# Fitting a nanobody to the helices of a Kribbella recombinase

A site that mixes greasy and polar side chains asks two things of a binder: cover the hydrocarbon, and offer partners to the polar groups that lose their water. Our target, a resolvase/invertase-type recombinase catalytic domain-containing protein from Kribbella, poses this problem across two helices and nearby loops. All structures and binding effects here come from computation, not experiment.

Target: MNPADDLDEELFDDVTRPLLVGYIRRGLLSTEDEIAELETDMAVFARLEGYSMGYTYVEYSERTSAALEALVASIGNQENVAVVIPSPLHFLSTAGPLNLRQAFEQATGARVHLLAL

Starting nanobody: EVQLVESGGGVVQPGGSLRLSCVASRITVSTTSMAWYRQTPGNQRDWLATIFPKDFLVYADSVKGRFTVSRDNAKNTVYLQMNSLRPEDTALYYCRDSSYDYWGQGTLVTVSS

Predicted complex (target, then binder):
């Protein structure tokens, strides 16, 4: 329990912290419990990288892109929104530019981070 | 109300190409996420591709590299260009919008020898 750490994080969030939202494709995971683990990792990433952690969108079905659609709609025209994904495989394929992160960033204005190296 | 009208389906030989059109009314295709789906008898509709505002495109692995999506904002129309067609691409093809979850009646594509 770290009360002082919580207070410090709240003060940073009030000043300049941009929003971080998560995206996960359930089909790439072995167990449902991994979603909660990834959400925890995303929250830690947000704290370490200077973000306020927001909603995590989970794509449960390979037969739709509904969660990705919701993610893009939630970004809209907002400034200082970024996205975190567990690895590049979690984004759907595109026929566009060579770099999937760059294509998404150009289209939405939101920076894309990968959780782990 | 939103209306989506698909067209351009037909019969084509394997290896051939077709371009499908989806003309929209009561929504603006440039500011809405638009998607293509297909359906074979007895099965649920399968997602193929989505075009987001500012032309961010995502494709299902089954059609990546063979199908491309584009739009013509002046005609309020989204296209599906299908190349290198295979018999398993035979299906009823639908377009869909994200705002109202509305579907057209579909256009039939038959790929046969």
């Amino acid at each position: 329990m770290n009360p002082a750490d919580d207070l410090d994080e709240e003060l940073f969030d009030d000043v300049t912290r941009p929003l971080l939202v998560g995206y996960i494709r359930r089909g790439l995971l072995s167990t449902e419990d991994e979603i909660a683990e990834l959400e925890t990792d995303m929250a830690v990433f947000a704290r370490l990288e200077g973000y306020s952690m927001g909603y995590t969108y989970v794509e449960y079905s390979e037969r739709t892109s509904a969660a990705l659609e919701a993610l893009v709609a939630s970004i809209g025209n907002q400034e200082n929104v970024a996205v975190v994904i567990p690895s590049p495989l979690h984004f759907l394929s595109t026929a566009g530019p060579l770099n999937l992160r760059q294509a998404f960033e150009q289209a939405t204005g939101a920076r894309v981070h990968l959780l782990a190296l | 109300e939103v209306q989506l009208v698909e067209s351009g389906g037909g019969v084509v030989q394997p290896g051939g190409s077709l371009r499908l059109s989806c003309v929209a009314s009561r929504i603006t295709v440039s500011t809405t996420s638009m998607a293509w789906y297909r359906q074979t008898p007895g099965n649920q509709r399968d997602w193929l591709a989505t075009i987001f505002p500012k032309d961010f495109l995502v494709y299902a692995d089954s059609v990546k590299g063979r199908f491309t999506v584009s739009r013509d904002n002046a005609k309020n129309t989204v296209y599906l260009q299908m190349n290198s067609l295979r018999p398993e691409d035979t299906a009823l093809y639908y377009c869909r919008d994200s705002s109202y979850d509305y579907w057209g009646q579909g256009t039939l594509v038959t790929v046969s020898s």

Numbering is sequential along each chain, not by an antibody scheme.

In the starting model, the nanobody's framework residues Tyr37, Asp46 and Trp47 meet the target's Arg63, Thr64 and Ser65. CDR2 covers hydrophobic helix faces, while CDR3 reaches the target's Glu69. Each variant mutates the running best, initially this nanobody, and is compared with it.

## Variant 1

Thr31Asn + Leu57Ile + Val58Gly gives a large predicted loss, with no reliable binding pose. Thr31 in CDR1 has no steady contact and Leu57 in CDR2 only grazes the target, but Val58 rests on the target's Leu68. Glycine removes that side chain and loosens the backbone, making it the likeliest cause.

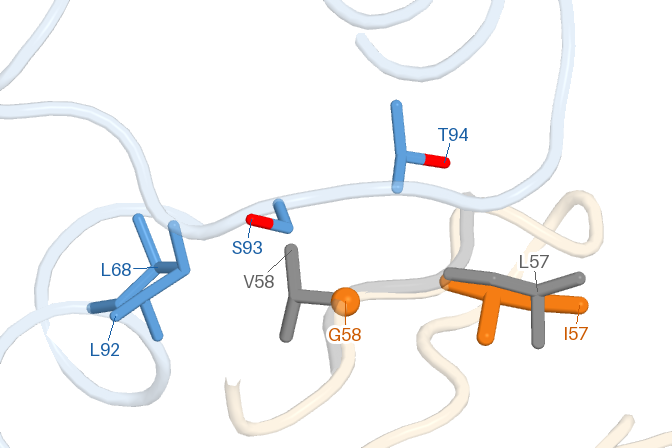
Val58Gly and Leu57Ile on the earlier pose near the target's Leu68 and Leu92, with old side chains gray, new ones orange and target residues blue. These views use one predicted model apiece and draw its polar contacts as dashes; the text follows the consensus of the predictions, so the two can differ.

## Variant 2

Phe52Ser + Tyr59Phe brings a large predicted loss and no dependable pose. Before mutation, these CDR2 rings lie against the target: Phe52 on Leu68, Glu69 and Val72, and Tyr59 on Thr94 and Ala95. Small, polar serine probably leaves the first patch uncovered.

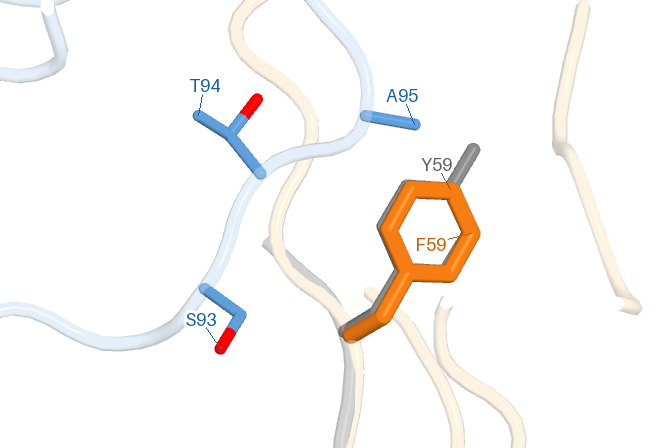
Tyr59Phe on the earlier pose, beside the target's Ser93, Thr94 and Ala95.

## Variant 3

With Phe52Trp + Pro53Arg, the predicted loss is large and the placement uncertain. Tryptophan may be too bulky for Phe52's seat. Alternatively, replacing Pro53, which only brushes the target's Ala107, may relax a useful bend in CDR2.

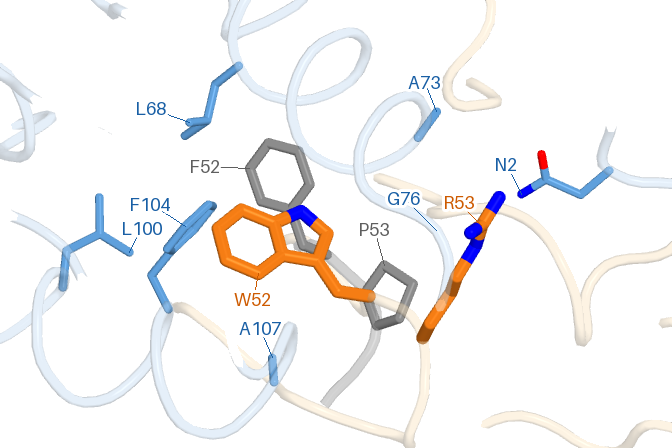
Phe52Trp and Pro53Arg, with target residues including Leu68, Phe104 and Ala107.

## Variant 4

Pro53Ser + Leu57Lys + Tyr59Glu produces a predicted loss. The pose shifts: Ser53 hydrogen-bonds to the target's Glu69, and the nanobody's Lys54 leaves the target's Ala107 for Val72 and Gly76. Lys57 and Glu59 hardly touch anything, and Tyr59's packing and backbone hydrogen bond to the target's Ser93 disappear. The new contacts apparently fail to compensate.

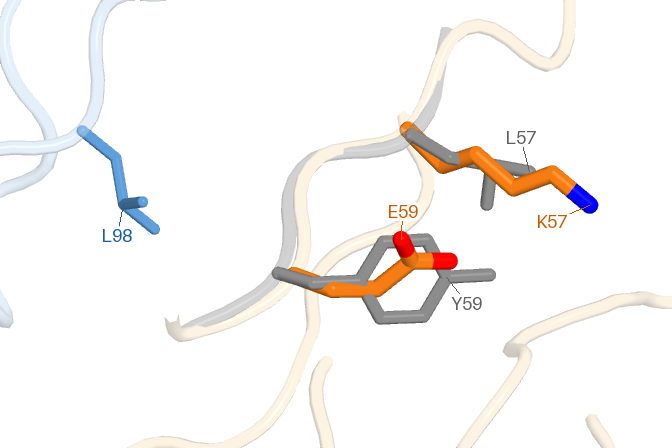
Tyr59Glu and Leu57Lys near the target's Leu98, with the old binder laid onto the new pose.

## Variant 5

Tyr59Phe + Arg96Lys yields a predicted gain and becomes the running best. Phe59 keeps none of tyrosine's steady contacts, and CDR3's salt bridge from position 96 to the target's Glu69 fades to a light touch. The nanobody's Thr50 now packs against that glutamate, but the contacts do not explain the gain well, and neither mutation can claim it alone.

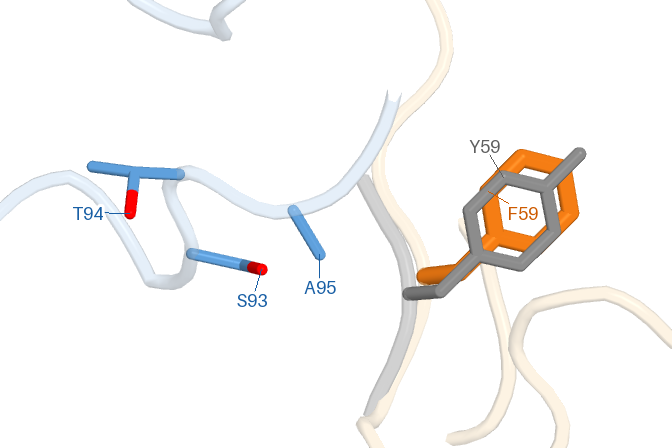
Tyr59Phe beside the target's Ser93, Thr94 and Ala95.

## Variant 6

Phe52Leu + Phe56Leu + Lys96Trp causes a large predicted loss, leaving no trustworthy pose. Phe56 in CDR2 normally covers the target's Leu100, Ala103 and Phe104. Two leucines keep the greasiness but may not fill the space of two flat rings, while tryptophan removes a positive charge near the target's Glu69.

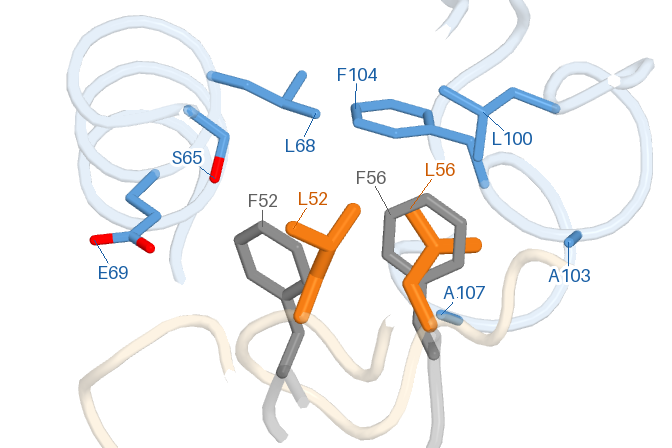
Phe56Leu and Phe52Leu, with target residues including Leu68, Leu100 and Phe104.

## Variant 7

Thr31Asp + Val58Ile leaves predicted binding about the same, so the running best stays. Position 31 still makes no steady contact. Where Val58 now touches the target's Leu68 and Leu100, isoleucine meets Leu92, seemingly an even trade of hydrophobic contacts.

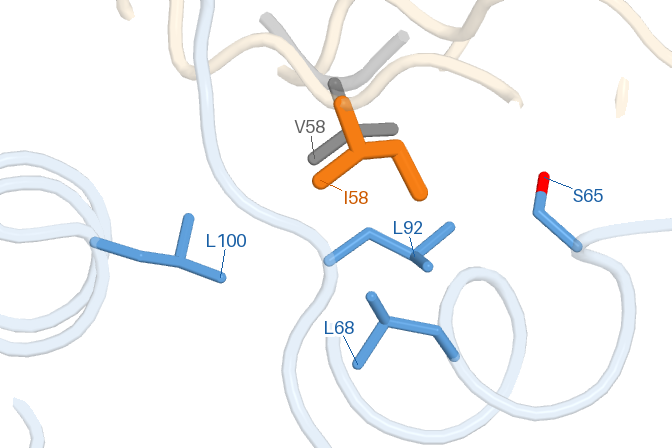
Val58Ile among the target's Ser65, Leu68, Leu92 and Leu100.

## Variant 8

A large predicted loss follows Leu57Ile + Val58Asp + Lys96Arg, and no convincing pose emerges. Position 57 is peripheral and arginine restores the starting residue, so suspicion falls on Asp58. It would put a charge against the target's Leu68 and Leu100, which cannot replace its water.

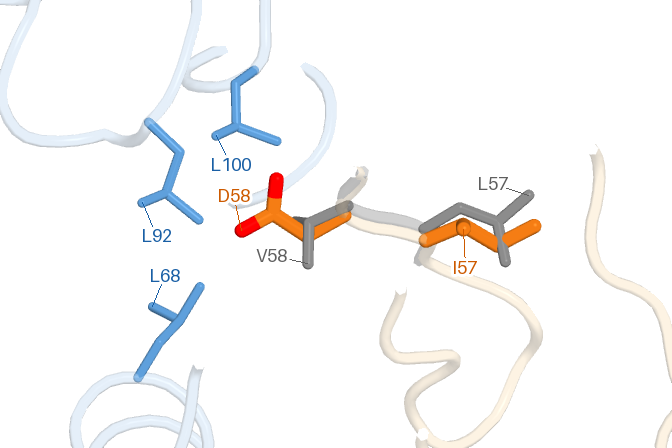
Val58Asp and Leu57Ile on the earlier pose, near the target's Leu68, Leu92 and Leu100.

## Variant 9

Ser33Leu + Phe52His results in a large predicted loss, without a secure pose. Histidine offers a smaller, more polar ring to the target's Leu68 and Val72. In CDR1, Ser33 just reaches the target's Glu69, which leucine could crowd.

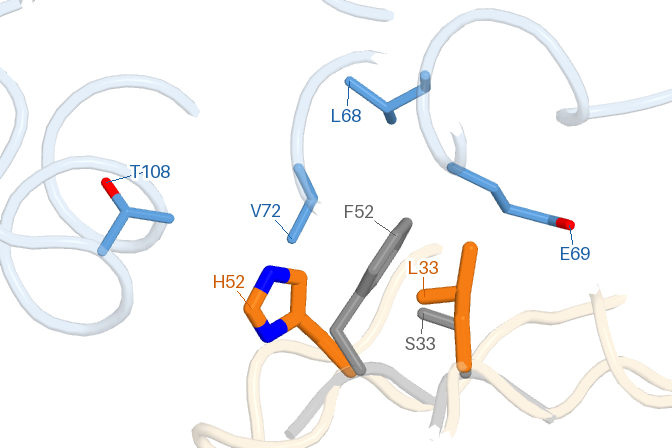
Phe52His and Ser33Leu on the earlier pose, near the target's Leu68, Glu69 and Val72.

## Variant 10

For Phe52Tyr + Lys96Arg + Ser98Trp, the predicted loss is large and the pose unresolved. All three positions border the target's Glu69, and all three grow. Tyrosine's hydroxyl may not fit, but replacing CDR3's compact Ser98 with tryptophan could matter as much.

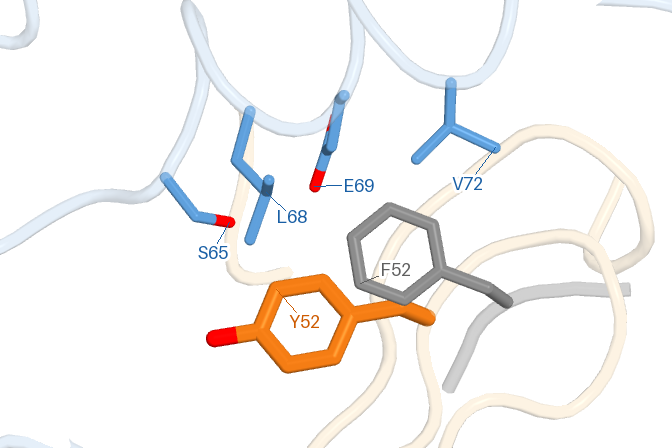
Phe52Tyr beside the target's Ser65, Leu68, Glu69 and Val72.

## Variant 11

Ala35Leu + Phe52Met + Leu57Ser leads to a large predicted loss and no reliable placement. Flexible methionine may match the helix less well than a rigid ring. Leucine also adds bulk where CDR1's Ala35 skims the target's Glu69, while serine replaces only a faint contact with the target's Leu100.

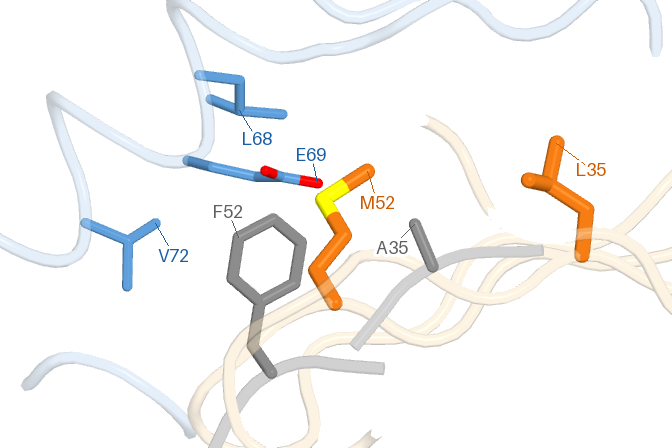
Phe52Met and Ala35Leu near the target's Leu68, Glu69 and Val72.

## Variant 12

Thr31Asp + Ser33Ala + Val58Ile gives a predicted gain, and all three are carried forward. Ala33 packs against the target's Glu69, Ile58 touches its Leu68 and Leu92, and Asp31 has no steady partner. Only Ser33Ala separates this from variant 7, so it makes the difference in this background. A methyl group probably sits against glutamate's carbon chain more comfortably than a hydroxyl does.

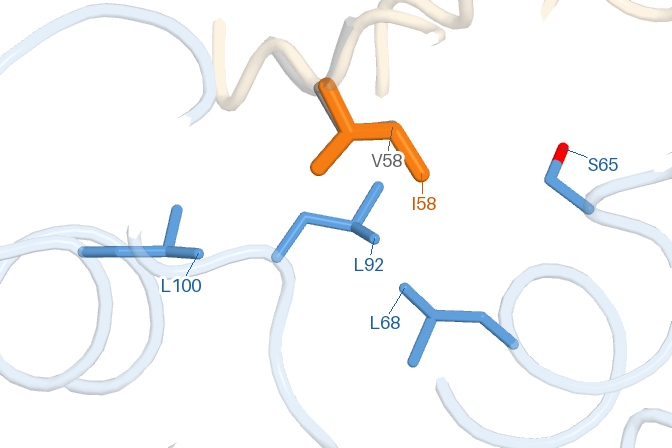
Val58Ile with the target's Ser65, Leu68, Leu92 and Leu100.

## Variant 13

Thr50Met + Ile58Ala incurs a large predicted loss, with no dependable pose. Thr50 in CDR2 hydrogen-bonds to the target's Ser65 and leans on Glu69, and methionine lacks its hydroxyl. Alanine is probably too short to span the target's Leu68 and Leu92.

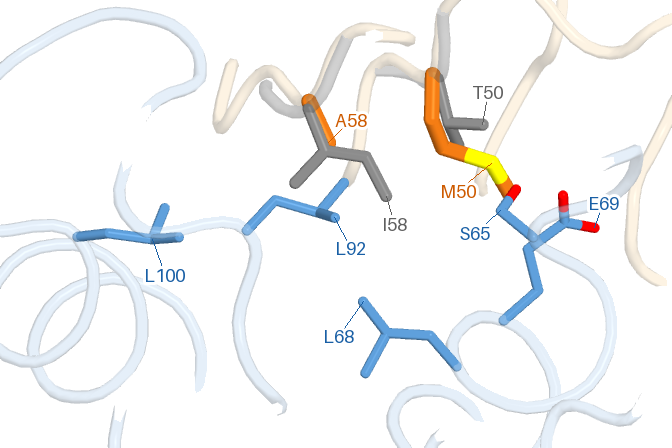
Ile58Ala and Thr50Met on the earlier pose, near the target's Ser65, Leu68 and Leu92.

## Variant 14

Thr50Leu + Phe56Trp shows a large predicted loss and cannot be placed with confidence. Leucine forfeits the hydrogen bond to the target's Ser65, and tryptophan may overfill Phe56's place against the target's Leu100, Ala103 and Phe104.

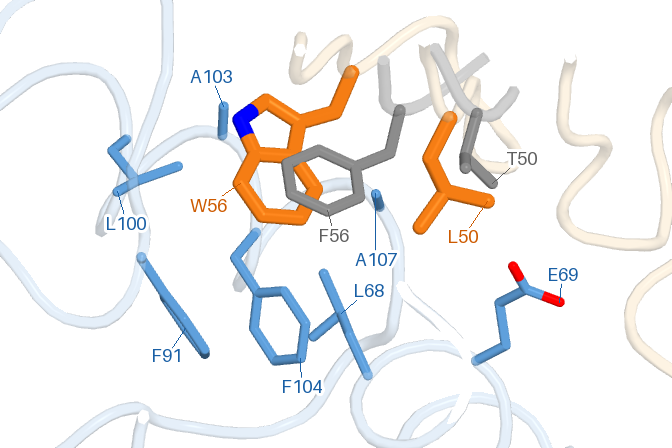
Phe56Trp and Thr50Leu, with target residues including Glu69, Leu100 and Phe104.

## Variant 15

With Thr50Asp + Phe56Leu + Ser98Pro comes a large predicted loss and an uncertain pose. Aspartate would bring a like charge beside the target's Glu69, just as proline removes Ser98's hydrogen bond to it. Leucine also shrinks the hydrophobic cover at position 56.

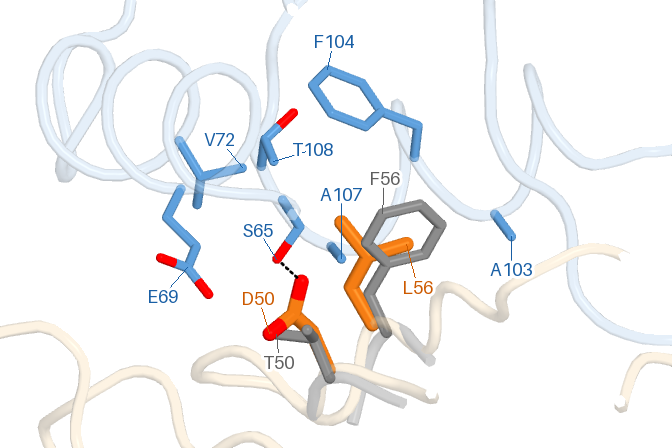
Phe56Leu and Thr50Asp, with target residues including Ser65, Glu69 and Phe104.

## Variant 16

Ala33Val + Ala35Ile + Thr50Leu registers a large predicted loss, lacking a credible pose. Three larger hydrophobic side chains converge on the target's Glu69, plausibly crowding it, and the hydroxyl that bonds to the target's Ser65 is gone.

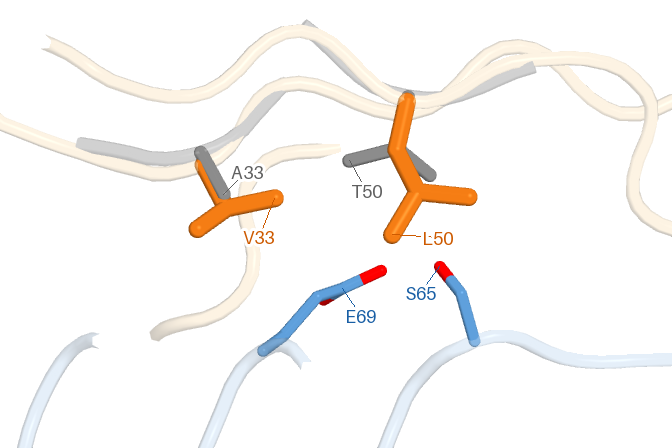
Thr50Leu and Ala33Val on the earlier pose, beside the target's Ser65 and Glu69.

## Variant 17

Ala33Thr + Phe52Ala + Phe56Leu makes for a large predicted loss, with no firm pose. Removing both CDR2 rings likely weakens packing on both target helices, and threonine adds bulk beside the target's Glu69.

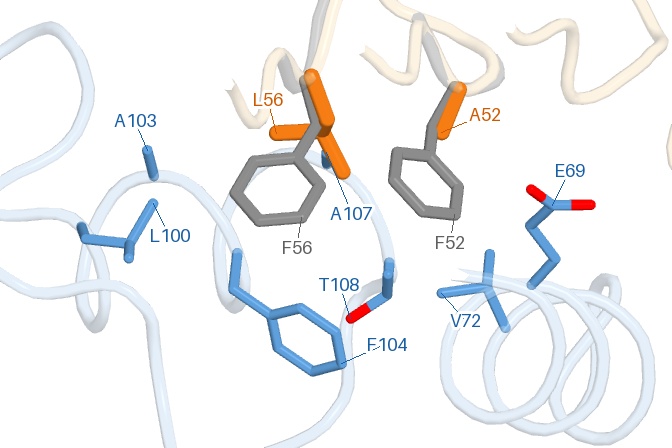
Phe56Leu and Phe52Ala on the earlier pose, near the target's Val72, Leu100 and Phe104.

## What this target wants

The overall best is variant 12, carrying Thr31Asp + Ser33Ala + Val58Ile + Tyr59Phe + Arg96Lys. It shows a large predicted gain over the start, with a moderately confident interface.

Final nanobody: EVQLVESGGGVVQPGGSLRLSCVASRITVSDTAMAWYRQTPGNQRDWLATIFPKDFLIFADSVKGRFTVSRDNAKNTVYLQMNSLRPEDTALYYCKDSSYDYWGQGTLVTVSS

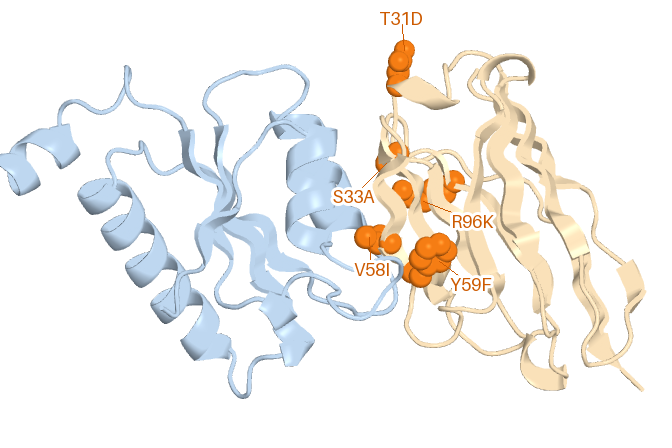
The final complex, with the target pale blue, the nanobody pale orange and its mutated side chains as orange spheres.

The predictions favor a hydrophobic CDR2 core: Phe52 on the target's Leu68, Glu69 and Val72, Phe56 on its Leu100, Ala103 and Phe104, and valine or isoleucine at 58 among its leucines. Every variant replacing either phenylalanine fares far worse, though always with other mutations present.

Around the target's Glu69, they favor compact residues and polar partners: Ala33, Ala35, Thr50 with its hydrogen bond to the target's Ser65, Ser98, and Lys96, which forms a salt bridge in the final model. The framework's Tyr37, Asp46 and Trp47, never mutated, hold the target's Arg63 to Ser65 stretch.

The changes to avoid, on these predictions, are losing or resizing the two rings, shrinking or charging position 58, and adding bulk or negative charge beside the target's Glu69.